A phenylalanine on one strand of the target, a lipocalin family protein from a Kofleriaceae bacterium, sits at the heart of this binding site. The binder is a nanobody of 113 residues, numbered sequentially along its chain. All structures and binding outcomes here are computed, not measured.

Target sequence: MSRLVRFAVAAALTPLALTAAACGDDPSPLLGVWQVTAHTANPAGCDAEGPAVAEPPFIKFIEGEFFGQEFVERVDCTSATMCDEGGNLFGELYTEDIPNGLRSSIYASSGDSTACVLSGSRADATIVNGVLRIEKRSYASGTLAGVTCEPETAEAMLATLPCVELEVTTGTKVD

Starting binder: DVQLVESGGGLVQPGGSLRLSCAASESISGWYRLAWYRQGPGEQRELVAVIFGNGITFYADSVKGRFTISRDNAKNMVYLLMSNLRPEDTAVYYCNRLHGEPWGQGTQVTVSS

The predicted pose of the binder on its target:
Amino acid sequence: MSRLVRFAVAAALTPLALTAAACGDDPSPLLGVWQVTAHTANPAGCDAEGPAVAEPPFIKFIEGEFFGQEFVERVDCTSATMCDEGGNLFGELYTEDIPNGLRSSIYASSGDSTACVLSGSRADATIVNGVLRIEKRSYASGTLAGVTCEPETAEAMLATLPCVELEVTTGTKVD
Amino acid sequence: DVQLVESGGGLVQPGGSLRLSCAASESISGWYRLAWYRQGPGEQRELVAVIFGNGITFYADSVKGRFTISRDNAKNMVYLLMSNLRPEDTAVYYCNRLHGEPWGQGTQVTVSS
């Protein structure tokens, strides 16, 4: 019997209601092509960056919208002009505002109430001093019993799940 | 040529439920975005729900909270679970890749007391 891995939509709609003279709905500064300058992964936890690992040489952020719900999508590129627009099954969708950037969140469950594994990931893409930084944290429980085995449980419990991997990507904007 | 076969439609009372199914003639595991559309009497075909390869979903406001899109890549199936159906949900329902062609025949959903 195959176990179904389920996903939950982590879409946070934050209305931008600014009444001052400042502009309220600027395009995200993430949009466009970035040259990846470093990528590290720590599969032993999230307390520190890990060693350098392989990465695409470029990434692109594309703006999208379905049903009035805006998002920014990351796609990987082999060059500044050759990007995988249709084939990236694991594209990060950024829907949540954070300081200096956007957040992408995915939650999942596997199993049932007697033997459940909850997991999730959170990627924070920020720009500080012109430098792109993406911190992606992966979370996973051990096998749990006595829980509702649904992605929404992983979302509700995310702060208590062990952080099992930290990936960090940095980049500079391509002119 | 990809063939899409929608099924599971029918006549239901308001408040009822239906599960629509869509079988594809080739593997959908590489299809990044899948969608359900519907076309009501005298209307243009409209997007209803989208599901990405990573499982993230989007819904039209008129169906949010009532409809659930899902995919089973192993079975080459796309589903639309419809609950709390209303007369305005009456339409022919179609599945496809987002921006895909060709279209299947669709499956008729009729919500009437």

That phenylalanine is the target's F66, and the binder's L47, V50, F52, F58 and L98 gather around it. Each candidate is compared with the working design, the best so far.

## Candidate 1

Would G to S at position 53 and N to T at position 54 hurt binding? Result: No, the prediction shows no real effect.

In CDR2, G53 grazes the target's L89, while S53 has no steady contact. T54 gives up N54's hydrogen bond to the backbone of target G91, but rests against G91 and I106. That bond appears dispensable. The starting binder remains the working design.

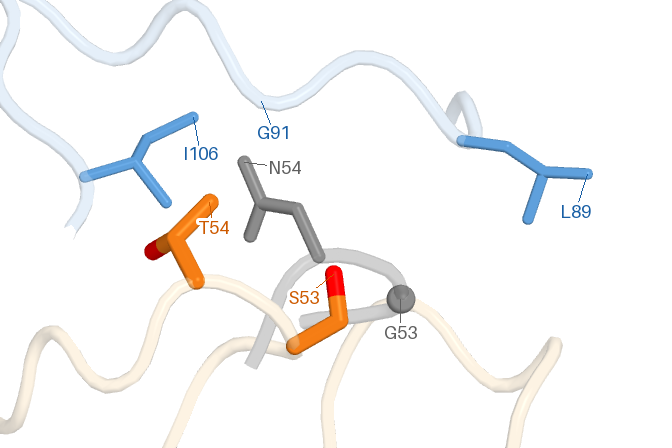
Binder replacements G to S at position 53 and N to T at position 54 near target L89, G91 and I106, with old side chains gray, new ones orange and target residues blue. The close-ups each come from a single predicted structure, whose polar contacts are dashed; the discussion ignores those that don't recur across predictions.

## Candidate 2

Up, down or flat: predicted binding after R to K at position 33 and F to Y at position 58? Result: Down.

R33, in CDR1, only brushes the target's E73 and E85. F58, in CDR2, lies against the target's F66, F67, Q69, F71 and L93, a mostly oily patch that may not welcome a hydroxyl. The candidate has no reliable modelled pose, and both replacements are dropped.

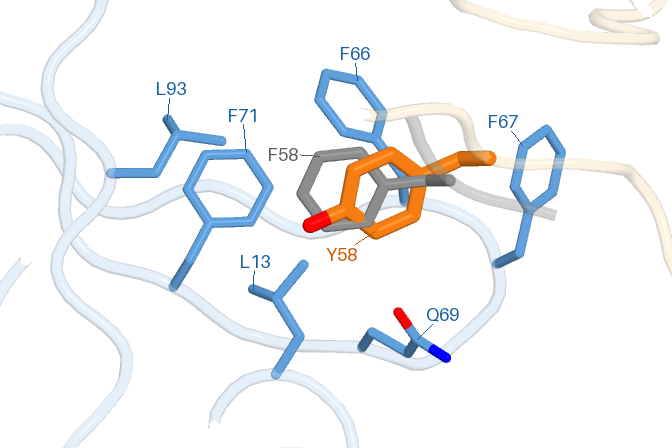
F to Y at binder position 58, with target F66, F67, F71 and L93.

## Candidate 3

Is the variant with Y to Q at position 32 and R to Y at position 33 predicted to bind worse? Result: Yes, worse.

Y32, in CDR1, hydrogen-bonds to the target's E73 and leans on N88 and L89. The pair removes that ring and a positive charge near the acidic E73. Either loss could matter, but the variant's placement is uncertain. Neither is kept.

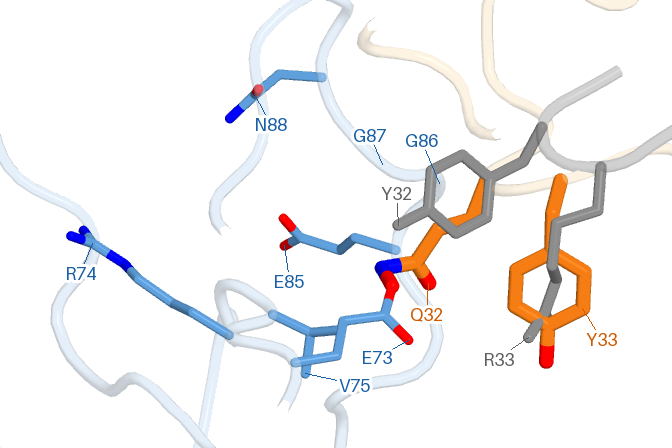
Y to Q at binder position 32 and R to Y at position 33, near target E73, E85 and N88.

## Candidate 4

With T to D at position 57 and F to L at position 58, is predicted binding better, worse or the same? Result: Worse.

T57, in CDR2, touches the target's V9, a poor neighbour for a charged aspartate. Leucine is hydrophobic but may cover less than F58's ring. No trustworthy pose emerges to test these ideas, and the working design stands.

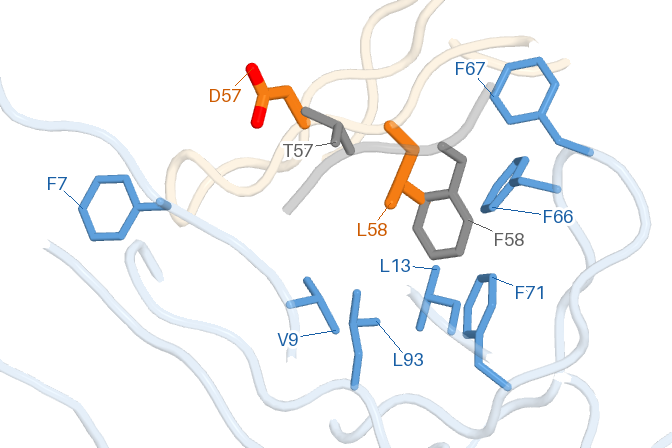
T to D at binder position 57 and F to L at position 58, with target V9, F66 and F67.

## Candidate 5

What would you expect from F to L at position 52 and G to T at position 53? Result: Expect weaker binding.

F52, in CDR2, contacts the target's F66 and L93. Leucine loses the aromatic face, while threonine restricts the backbone more than glycine does. Without a dependable pose, both explanations remain open. The pair is discarded.

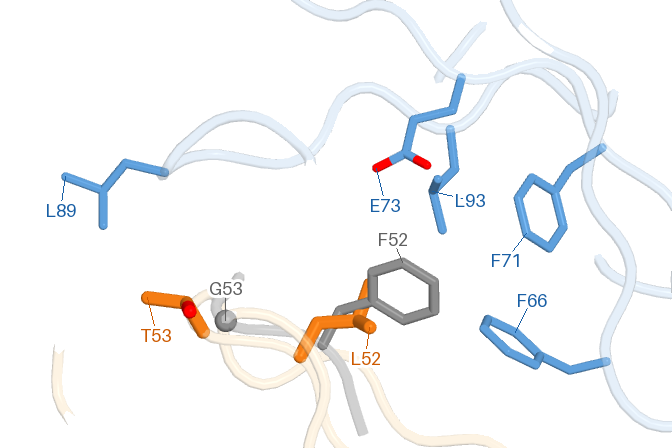
F to L at binder position 52 and G to T at position 53, near target F66, L89 and L93.

## Candidate 6

Does the variant with F to A at position 52 and N to S at position 54 bind more tightly? Result: No, predicted binding is weaker.

The variant cannot be placed with confidence. Since N54's hydrogen bond seemed dispensable earlier, the likelier cause is the gap alanine would leave beside the target's F66 and L93. Nothing carries forward.

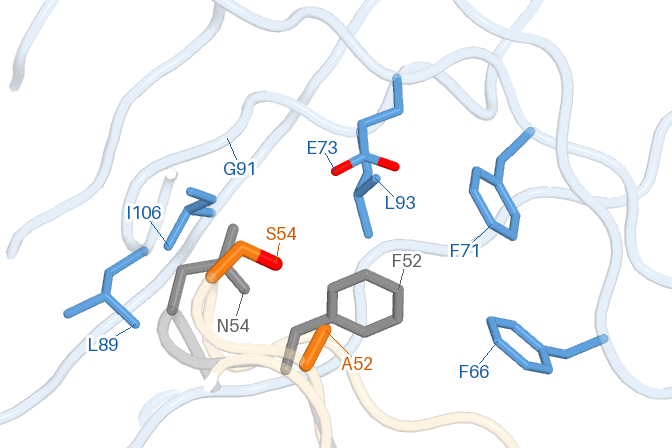
F to A at binder position 52 and N to S at position 54, laid onto the earlier design's pose near target F66, G91 and L93.

## Candidate 7

Would Y to Q at position 32 and F to Y at position 58 hurt binding? Result: Yes, they are predicted to hurt.

The pair alters both the ring beside the target's E73 and the ring on its oily patch, and no convincing pose results. Each replacement has now lost with two different partners, though neither is tested alone. Both are dropped.

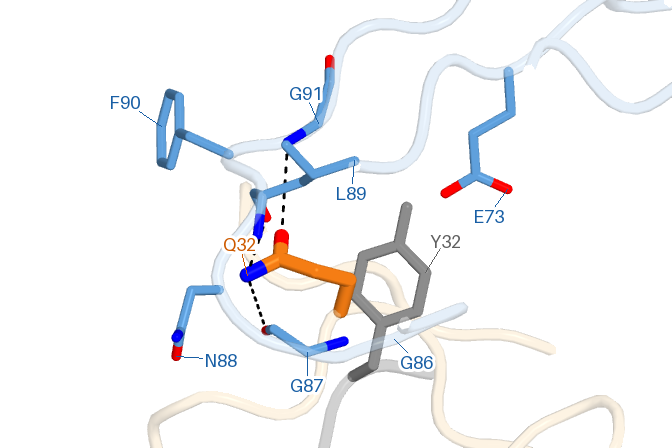
Y to Q at binder position 32, beside target E73, N88 and L89.

## Candidate 8

Up, down or flat: predicted binding after Y to P at position 32 and N to Y at position 54? Result: Up, by a lot.

P32 gives up Y32's contacts apart from a light touch on the target's N88. Y54 trades the backbone bond to target G91 for a hydrogen bond to E73, and its ring lies against F90, G91 and I106. The ring plausibly fills space that asparagine cannot, and proline may stiffen CDR1, but the credit is shared. This becomes the working design.

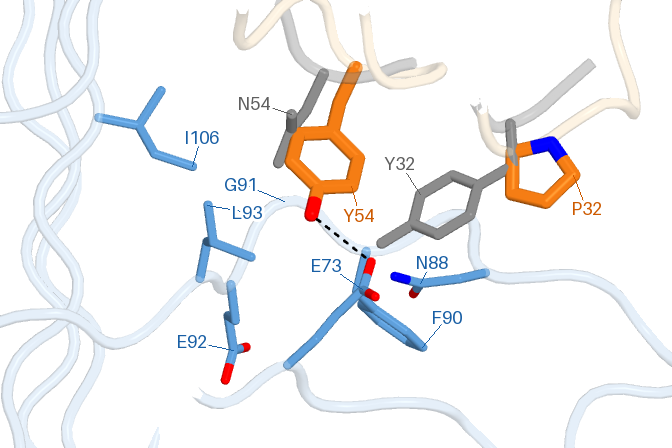
Y to P at binder position 32 and N to Y at position 54, with target E73, N88, F90 and I106.

## Candidate 9

Is the variant with P to L at position 32 and I to R at position 56 predicted to bind worse? Result: Yes, far worse.

I56, in CDR2, nestles among the target's V9, L93 and I106, hydrophobic company that would suit arginine poorly. Replacing P32 may also loosen CDR1. The pose is too uncertain to say, and the pair is rejected.

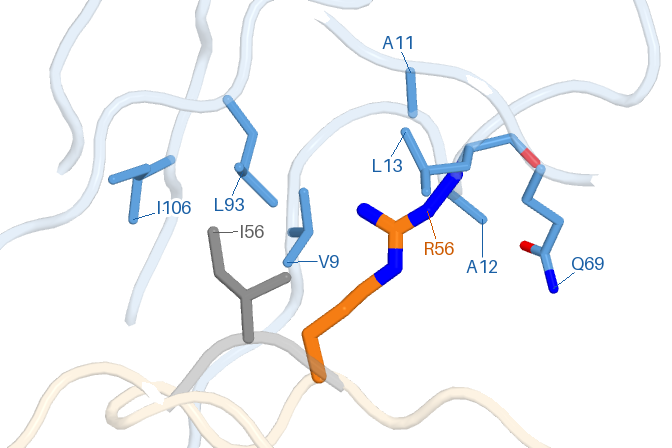
I to R at binder position 56, near target V9, L93 and I106.

## Candidate 10

With Y to L at position 54 and Y to N at position 59, is predicted binding better, worse or the same? Result: Much worse.

L54 still reaches the target's F90 and I106, but loses G91 and the hydrogen bond to E73. Position 59, in CDR2, only skims target F67 before and after, and gives up a faint touch on Q69. The change at 54 therefore looks the costlier. The working design stays.

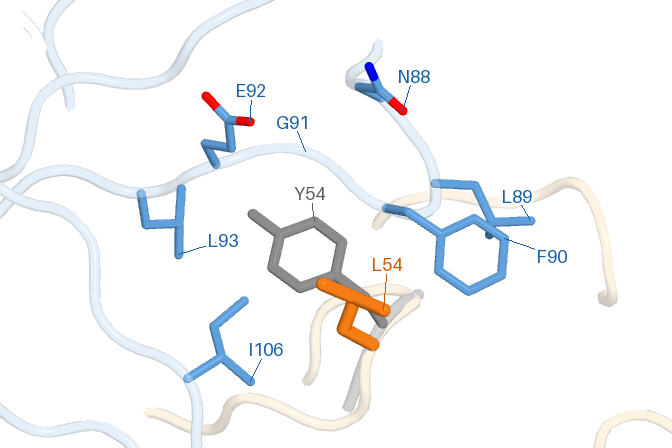
Y to L at binder position 54, with target F90, G91 and I106.

## Candidate 11

What would you expect from R to Q at position 33 and F to L at position 58? Result: Expect much weaker binding.

In the working design, R33 forms a salt bridge with the target's E73, which neutral glutamine cannot do. F58's ring goes too, and no reliable pose remains. Neither replacement is kept.

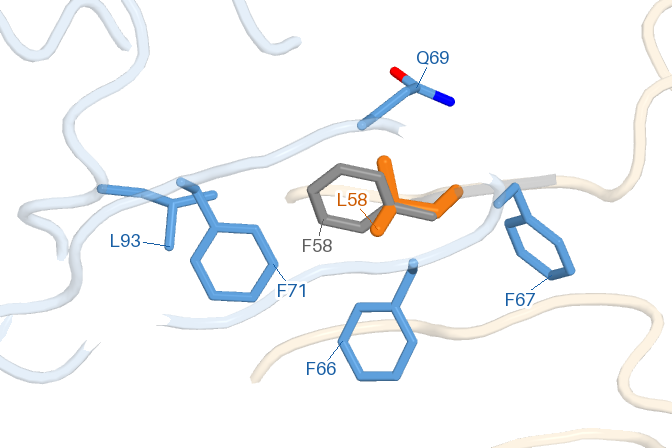
F to L at binder position 58, laid onto the earlier design's pose beside target F66, F67 and F71.

## Candidate 12

Does the variant with I to G at position 56 and F to M at position 58 bind more tightly? Result: No, predicted binding is weaker.

G56 leaves the target's V9, L93 and I106 and just grazes F7. M58 holds target F66 and F67 but loses Q69, F71 and L93. Binder V50 gains F67 and Y54 gains F7 and V9, but F52 loses F71 and Y54 its bond to E73. The rearrangement apparently cannot compensate, and the pair is dropped.

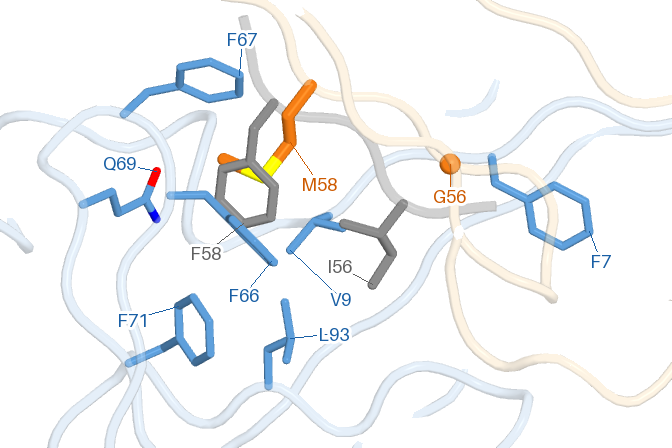
I to G at binder position 56 and F to M at position 58, with target F7, V9, F66 and F67.

## Candidate 13

Would W to I at position 31 and Y to T at position 59 hurt binding? Result: No, they are predicted to help.

W31, in CDR1, has no steady contact, while I31 brushes the target's L89. T59 skims target F67 as Y59 did but no longer Q69, and Y54 loses F90. These contacts do not explain the gain. Both replacements enter the working design.

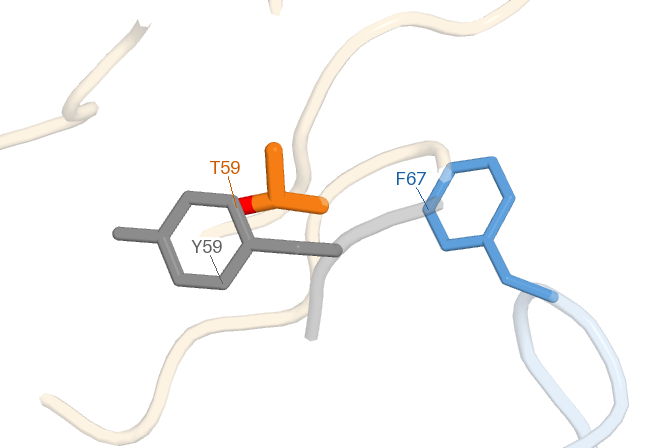
Y to T at binder position 59, beside target F67.

## Candidate 14

Up, down or flat: predicted binding after G to E at position 55 and F to Y at position 58? Result: Sharply down.

G55, in CDR2, lightly touches the target's F7, so glutamate would add bulk and charge near an oily ring. Tyrosine at 58 again accompanies a loss and an uncertain pose. Both are discarded.

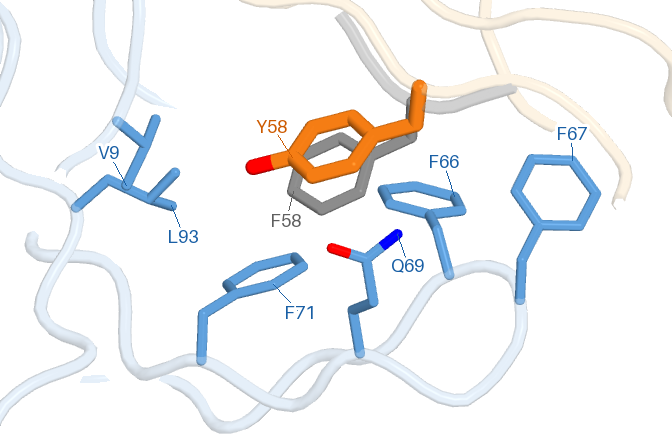
F to Y at binder position 58, laid onto the earlier design's pose near target F66, F67, Q69 and F71.

## Candidate 15

Is the variant with G to Q at position 30 and R to K at position 33 predicted to bind worse? Result: No, better.

In CDR1, Q30 rests against the target's L89, which G30 only grazed. K33 keeps the salt bridge to target E73, and adds contact with F66 and a hydrogen bond to the G86 backbone. Y54 loses its bond to E73, so that bond seems optional. Lysine's showing here hints that Y58 caused candidate 2's loss, though the surrounding residues differ. This becomes the working design.

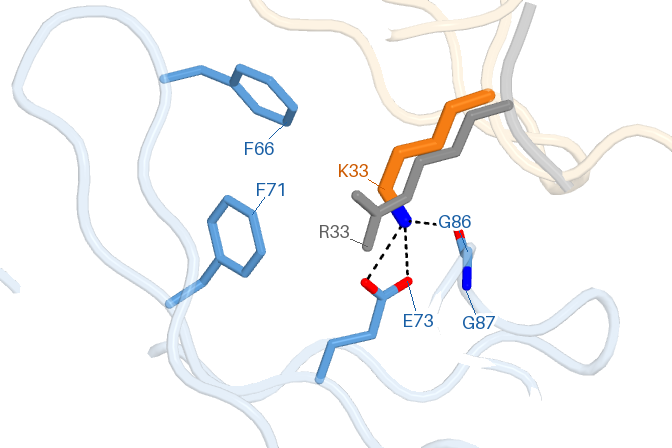
R to K at binder position 33, with target F66, E73 and G86.

## Candidate 16

With Y to T at position 54 and T to L at position 59, is predicted binding better, worse or the same? Result: Far worse.

Y54 spans the target's N88, L89, G91, L93 and I106, whereas T54 reaches only F90 and I106. L59 merely skims target F67 and Q69. Binder P32 gains N88 and I56 gains L93, but K33 loses F66. Threonine seems able to stand in for asparagine at 54, but not for tyrosine's broad ring. Neither replacement is kept.

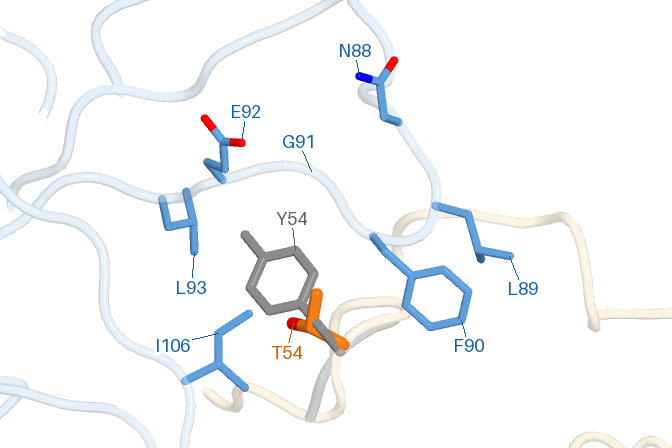
Y to T at binder position 54, with target L89, F90, G91 and I106.

## What the predictions favor

The best design is candidate 15, which carries Q30, I31, P32, K33, Y54 and T59. It is predicted to bind far better than the starting binder, with a confidently modelled interface.

Final binder: DVQLVESGGGLVQPGGSLRLSCAASESISQIPKLAWYRQGPGEQRELVAVIFGYGITFTADSVKGRFTISRDNAKNMVYLLMSNLRPEDTAVYYCNRLHGEPWGQGTQVTVSS

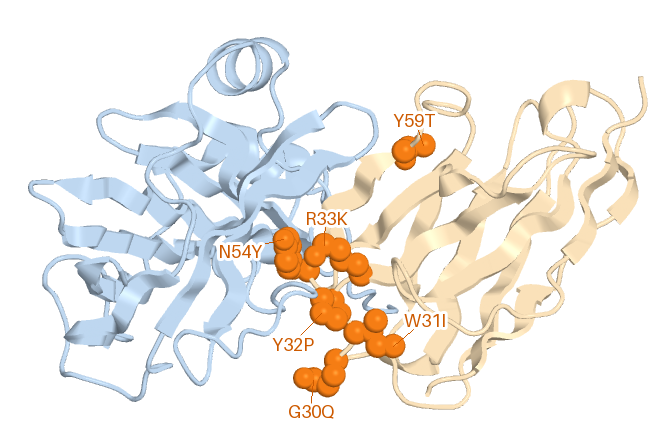
The whole final complex, with the target pale blue, the binder pale orange and side chains that differ from the start as orange spheres.

Every replacement came paired, so single-position lessons are inferences. The predictions favor phenylalanines at binder positions 52 and 58 against the target's F66 and L93, supported by the untested L47, V50, A60 and L98 around F66 and F67. They favor a broad ring at 54, a hydrophobic side chain at 56 facing target V9 and I106, and a positive charge at 33 for target E73. Binder Q30 and P32 sit along the target's G86 to L89 loop.

The predictions argue against shrinking the rings at 52, 54 or 58, adding a hydroxyl at 58, removing the charge at 33, or placing charges at 55 to 57 beside the target's oily residues.